# Exploring a minibinder for a TTHB210-like protein

Our target is a TTHB210-like domain-containing protein from Thermus thermophilus. The site spans several hydrophobic strands and the loops beside them, with charged residues around its rim.

Target sequence: MNVSEALKGALPNFIPGLGTLYVDPSTLPEGPFLAYDRAGNLVKVVFMVPLKKLNESHKYVDIGTKTLRALGITRIDHVNLIPSGPHPGVSEPHYHIELVLVSVDQERKVLEGEPY

We start from this 66-residue minibinder: DLEVEIEASGGTLTVRIRLNEDDDDLASRVEKNFSELQKKDGRPFPYKFRAERDGDFLTIKLTALQ

Structure prediction before any mutation:
Amino acid sequence: MNVSEALKGALPNFIPGLGTLYVDPSTLPEGPFLAYDRAGNLVKVVFMVPLKKLNESHKYVDIGTKTLRALGITRIDHVNLIPSGPHPGVSEPHYHIELVLVSVDQERKVLEGEPY
Amino acid sequence: DLEVEIEASGGTLTVRIRLNEDDDDLASRVEKNFSELQKKDGRPFPYKFRAERDGDFLTIKLTALQ
């Protein structure tokens, strides 16, 4: 499901530094969200973990494993951990945990911005 | 298969990723990239960040500084 369409355009379809996001609605709010560049290439897999969960002692086991397996993702290049404020789709402060499949320089290039 | 665990407890976010391949530089690449993003942005980052590879697992911890 395209996130921008599901939110009726409250978020741009392509978000600089993040890409075009797709998600299975049954996995909300955490995801995984699939982030594509403008050419339709998968760049990163993003999880969104609300900050209040840090105070509630919550554990996600095998989060996104089914999606990673279905997409054949077996390695990552790097990981971004990014604090984020509320935005459409996630109404509370949260972290982006990003499993990035391409180099740092390529990520910045094809997503047209810093992930931060 | 990559397996991901995320645990949030006591002001600490822990991410554990089971890796399929030997990538001895992954933990260093994660810490370097994070440090560079922090410097480039210029914002204070009130969190302690660590990444460590132990066997098949990459463990990343983000702890809020008081």

Its first strand pairs with the target backbone around Tyr60 to Ile63, and its helix lies along target residues Ile76 to Leu81. All structures and outcomes here come from computation, not experiment. Each candidate is built on the working design, the best so far, and compared with it. Mutated residues are always the binder's, and their contacts the target's.

## L2I, V30T and K40R

To begin with, Leu2 touches Ile73, Thr74 and Arg75, Val30 rests on His78 and Val79, and Lys40 forms a salt bridge with Glu114. This candidate's predicted affinity is higher, so it becomes the working design.

Ile2 reaches Leu68, Thr30 hydrogen-bonds to the Val79 backbone, and Arg40 only grazes Glu114. The added packing and hydrogen bond may both help.

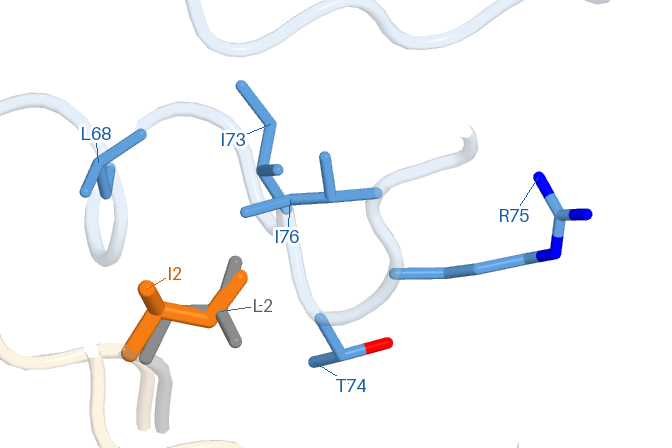
L2I beside target Leu68 and Ile73 to Ile76, with the old side chain gray, the new one orange and target residues blue. Here and below, any dashes link polar atoms that lie close in one sampled model; a bond that most other predictions lack is treated as absent in the text.

## E5W, L26K and Y47F

Glu5 skims Lys59 to Val61, Leu26 lies against Ile76 and Asp77, and Tyr47 meets Pro83. Modeling suggests a large loss of affinity.

No reliable binding arrangement emerges, so contacts cannot tell us why. A charge against greasy Ile76 is one suspect.

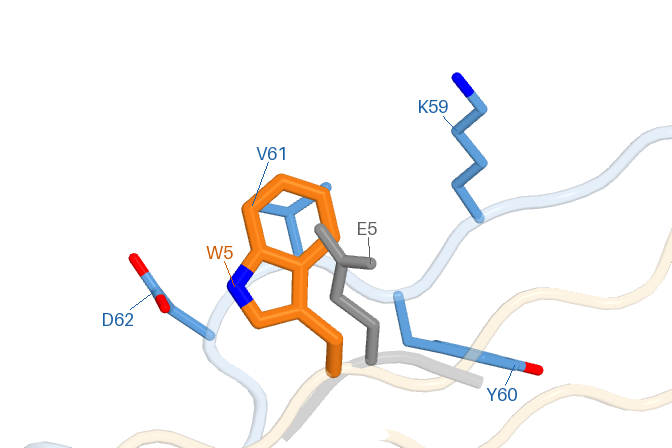
E5W near target Lys59 to Asp62.

## E3R, D23Q and L26V

Glu3 sits near the like-charged Asp62, Asp23 hardly reaches Arg75 and Ile76, and Leu26 covers Ile76 and Asp77. With these mutations, the binder is predicted to outbind the working design, and we keep them.

Arg3 turns repulsion into a salt bridge with Asp62 and touches Thr65, though positive Arg69 is close. Gln23 rests on Arg75 and hydrogen-bonds to the Ile76 backbone, while Val26 keeps both partners. Better polar matching is a plausible explanation.

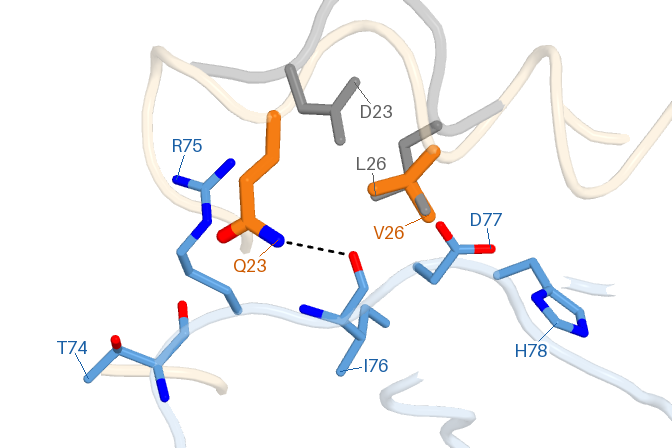
L26V and D23Q beside target Thr74 to His78.

## D1M, I2L and A27P

Asp1 pairs with Arg69, Ile2 nestles among Leu68, Ile73, Thr74 and Arg75, and Ala27 has no lasting contact. These changes decrease computed affinity.

Met1 touches Arg69 without a salt bridge, and Leu2 loses Leu68 and Arg75. Either could matter, as could proline straining the binder's helix.

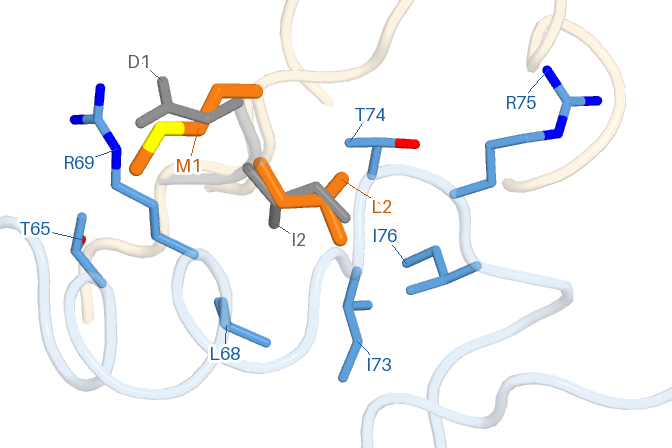
I2L and D1M near target Thr65, Leu68, Arg69 and Ile73 to Ile76.

## I2L, V4F and V15I

Ile2 contacts Leu68 and its neighbors, Val4 touches Ile63 within the strand pairing, and Val15 meets Leu81 and Ile97. Set against the working design, this is a weaker predicted binder.

Phe4 adds Phe47 and Ile97, and Ile15 keeps its partners, but Leu2 again loses Leu68 and Arg75. Suspicion falls on that recurring loss, although the added bulk may also fit poorly.

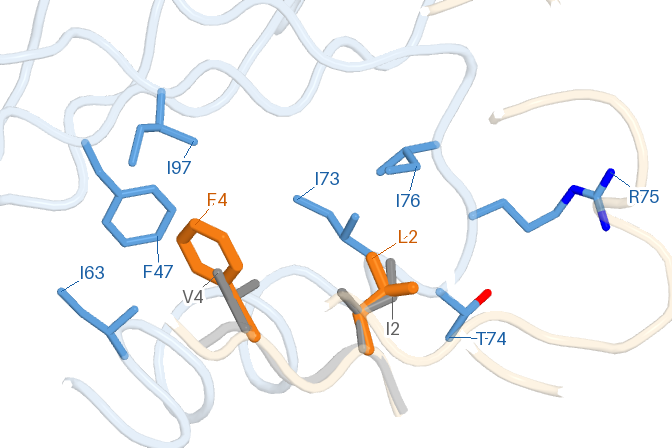
V4F and I2L with target Phe47, Ile63, Ile73 to Ile76 and Ile97.

## E7K, N33L and R40F

Glu7 lies against Lys59, and Asn33 hydrogen-bonds to Asn80 and Arg108. In the working design, Arg40 now pairs with Glu114 and bonds to the Tyr116 backbone. The prediction is a weaker hit.

Lys7 still touches Lys59, Leu33 rests on His78 and Val104, and Phe40 merely brushes Tyr116. Hydrophobic side chains cannot replace the lost polar bonds, which likely explains the drop.

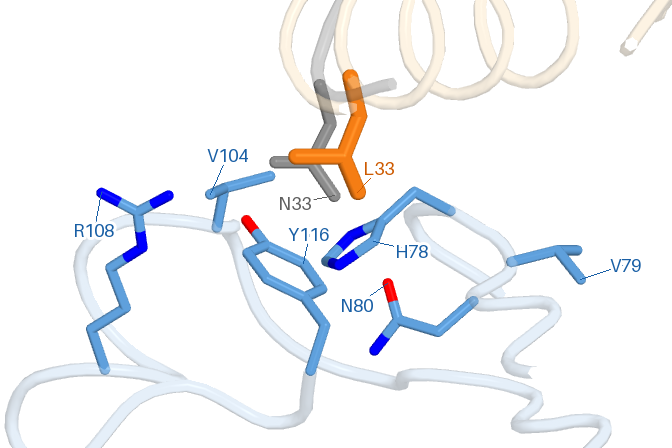
N33L near target His78 to Asn80, Val104, Arg108 and Tyr116.

## R3N, E7K and Q23M

Arg3 pairs with Asp62, Glu7 touches Lys59, and Gln23 engages Arg75 and Ile76. Predicted affinity is about the same, so the working design stays.

Asn3 hydrogen-bonds to Asp62, Lys7 keeps its contact, and Met23 disengages. Apparently neither the Arg3 salt bridge nor the Gln23 contacts are indispensable.

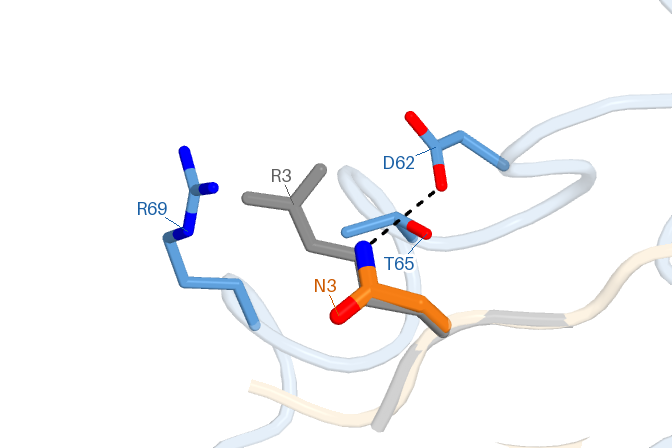
R3N with target Asp62, Thr65 and Arg69.

## E7Q, V15A and L19A

Glu7 meets Lys59, Val15 touches Leu81 and Ile97, and Leu19 touches Ile76. Modeling suggests the binder roughly retains its affinity, and we adopt nothing.

Gln7 stays on Lys59, while both alanines give up most or all of their contact. That packing may contribute little.

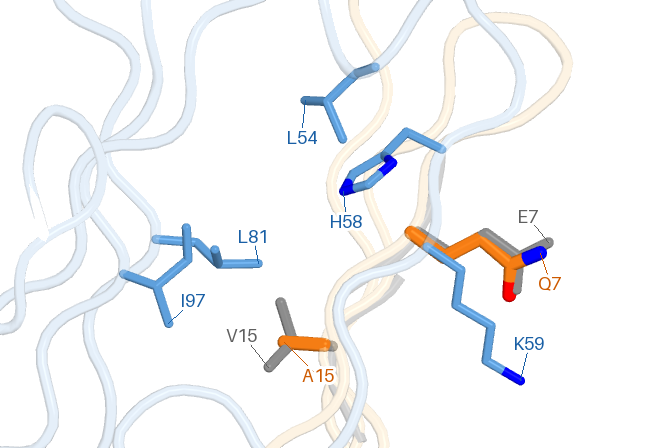
E7Q and V15A near target Leu54, His58, Lys59, Leu81 and Ile97.

## F49L

Phe49, on the binder's third strand, scarcely reaches Leu81. With F49L in place, the binder is expected to outbind the working design, and we carry it forward.

Leu49 now packs against Leu81. This mutation comes alone, so it earns the credit. A flexible aliphatic chain probably settles here more easily than a flat ring.

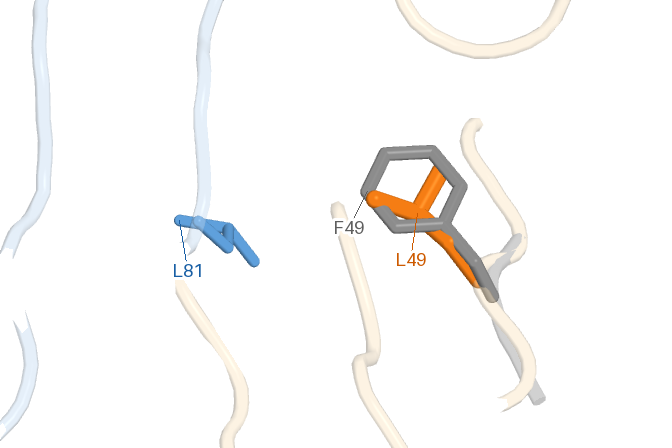
F49L beside target Leu81.

## N20E, S35A and I60V

Asn20 hydrogen-bonds to the Thr74 backbone, Ser35 has no steady partner, and Ile60 covers Val79 and Leu81. These changes leave computed affinity essentially unaltered, and are set aside.

Glu20 loses the hydrogen bond, Ala35 stays out of contact, and Val60 keeps both partners, which may be all that position needs.

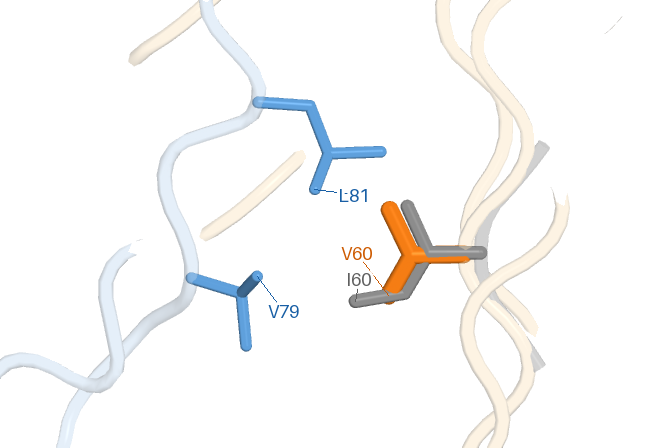
I60V with target Val79 and Leu81.

## R29Q, F45L and L62Q

Arg29 holds Asp77 through a salt bridge and a bond to its backbone. Phe45 touches Pro83 and Tyr116, and Leu62 touches Leu81, Pro83 and Tyr95. This variant is a weaker predicted binder.

Gln29 loses both bonds, and residues 45 and 62 both leave Pro83, although Gln62 hydrogen-bonds to Tyr95. Lost charge pairing and thinner hydrophobic cover could each contribute.

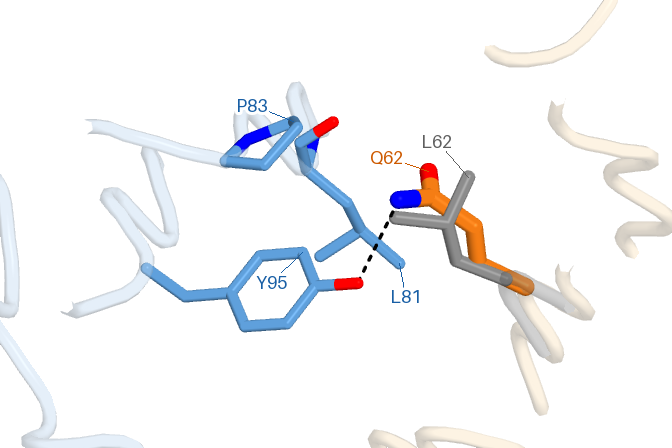
L62Q with target Leu81, Pro83 and Tyr95.

## I6L, R29S and I60T

Ile6 packs against Tyr60, Ile63 and Ile97, Arg29 grips Asp77, and binder Ile60 covers Val79 and Leu81. The model returns a weaker hit.

Leu6 keeps the same partners, but Ser29 loses the bonds to Asp77 and Thr60 loses Val79. Since similarly sized valine is tolerated at 60, threonine's polarity may hurt, alongside the missing arginine.

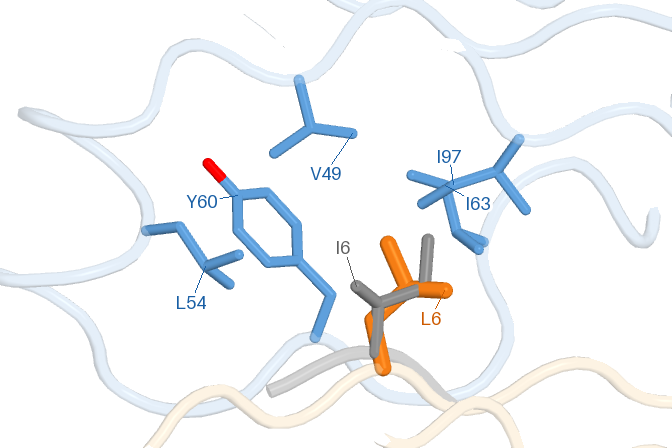
I6L among target Val49, Leu54, Tyr60, Ile63 and Ile97.

## V26F, R43Y and L49R

Val26 sits on Ile76 and Asp77, Arg43 currently has no stable contact, and Leu49 meets Leu81. Predicted affinity is far lower.

Phe26 spreads onto His78 and Val79, Tyr43 finds Tyr116, and Arg49 bonds to the Leu81 backbone. Despite these contacts, the ring at 26 may crowd the interface, and a charge probably suits the Leu81 patch poorly.

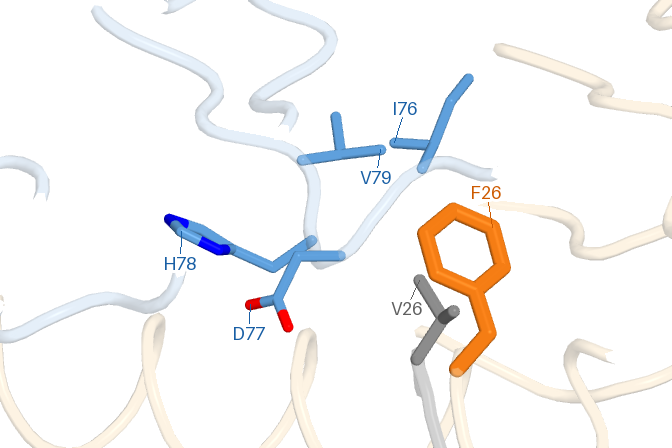
V26F against target Ile76 to Val79.

## I2L, R3E and V26F

Ile2 reaches Leu68, Arg3 pairs with Asp62, and Val26 touches Ile76 and Asp77. Modeling suggests a steep loss of affinity.

Leu2 loses Leu68, Glu3 faces a like charge in Asp62, and Phe26 again extends to Val79. All three are plausible liabilities, and we cannot separate them.

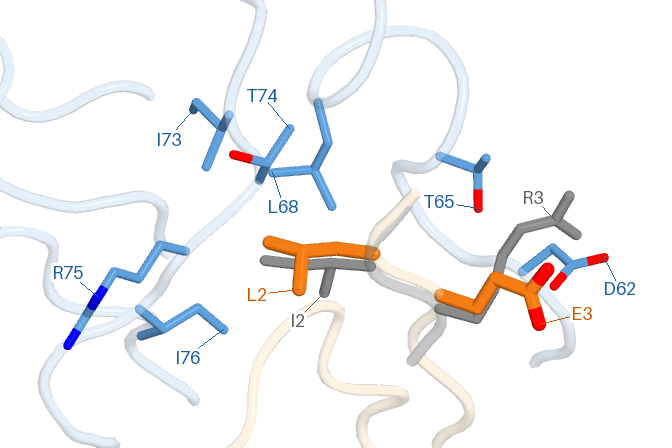
I2L and R3E near target Asp62, Thr65, Leu68 and Ile73 to Ile76.

## I2Y, L13I and V26M

Ile2 sits by Leu68, Leu13 touches Leu81, Tyr95 and Ile97, and Val26 meets Ile76 and Asp77. This combination is predicted to underperform the working design.

Tyr2 hydrogen-bonds to the backbone from Thr74 to Ile76 but misses Leu68. Ile13 trades Leu81 and Ile97 for Leu54, and Met26 loses Asp77. The new bonds seemingly cannot offset the altered packing.

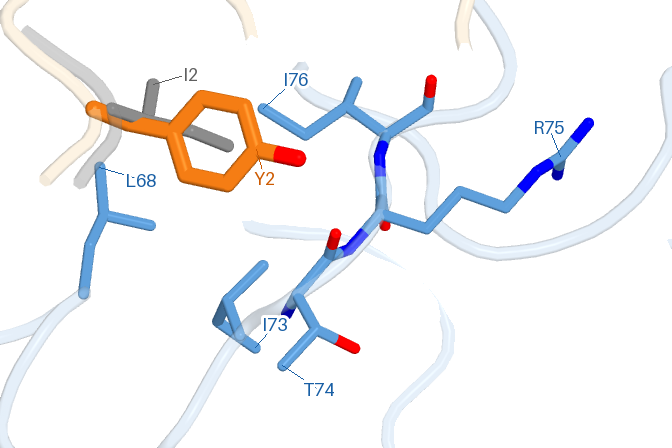
I2Y beside target Leu68 and Ile73 to Ile76.

## A8K, N20A and L37R

Ala8 touches Leu54, Asn20 bonds to the Thr74 backbone, and Leu37 rests on Tyr116. These mutations increase computed affinity and join the working design.

Lys8 lies along Leu51, Leu54 and Tyr95 and hydrogen-bonds to Asn55. Arg37 bonds to Asn80 and touches Pro115, while Ala20 loses contact. Long side chains that pack with their stems and bond with their tips likely suit these edges.

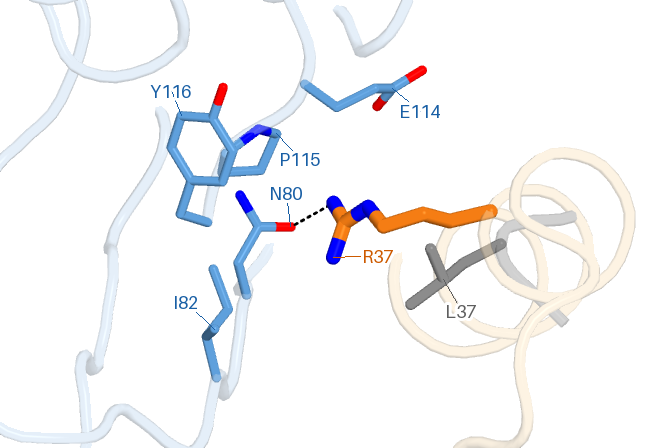
L37R near target Asn80, Ile82 and Glu114 to Tyr116.

## S9K, K48E and I60V

Ser9 and Lys48 have no steady partners, while binder Ile60 covers Val79 and Leu81. This is an equivalent predicted binder, so the working design stands.

Lys9 and Glu48 remain out of contact and Val60 keeps both partners, which fits the unchanged outcome.

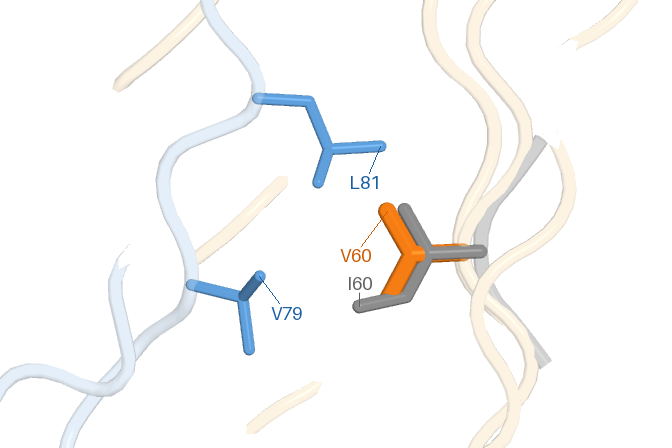
I60V beside target Val79 and Leu81.

## What this target wants

The best design overall carries L2I, E3R, A8K, D23Q, N20A, L26V, V30T, L37R, K40R and F49L. Its modeled interface is confident, and its predicted binding is far better than at the start.

Its sequence: DIRVEIEKSGGTLTVRIRLAEDQDDVASRTEKNFSERQKRDGRPFPYKLRAERDGDFLTIKLTALQ

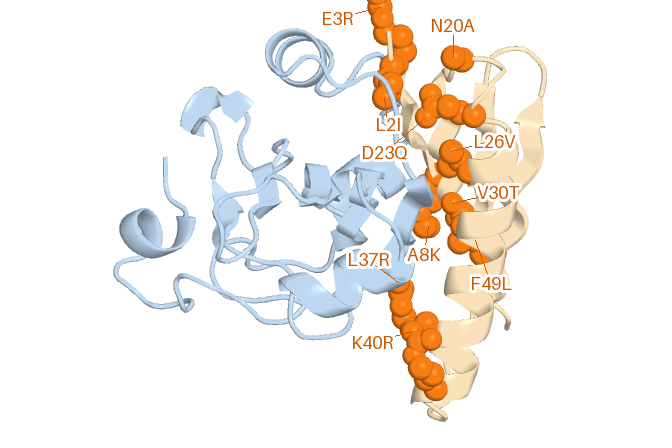
The final complex, with the target pale blue, the binder pale orange and side chains that differ from the start as orange spheres.

The predictions favor keeping the strand pairing through binder positions 4 and 6, and covering target Val79, Leu81, Pro83, Tyr95 and Ile97 with hydrophobic side chains. That means leucine at binder positions 13, 49 and 62, and isoleucine or valine at 60. They also favor Ile2 reaching target Leu68, and a compact valine at 26.

Around that core, they favor polar partners: binder Asp1 for target Arg69, arginine or asparagine at 3 for Asp62, Arg29 for Asp77, Thr30 for the Val79 backbone, Asn33 and Arg37 for Asn80, Arg40 for Glu114, and Lys8 for Asn55.

They disfavor an acid at binder position 3, bulk or charge at 26, polar groups on the hydrophobic patch, and greasy replacements at 33 and 40. Only F49L is tested alone, so the other preferences are inferences from mutations made together.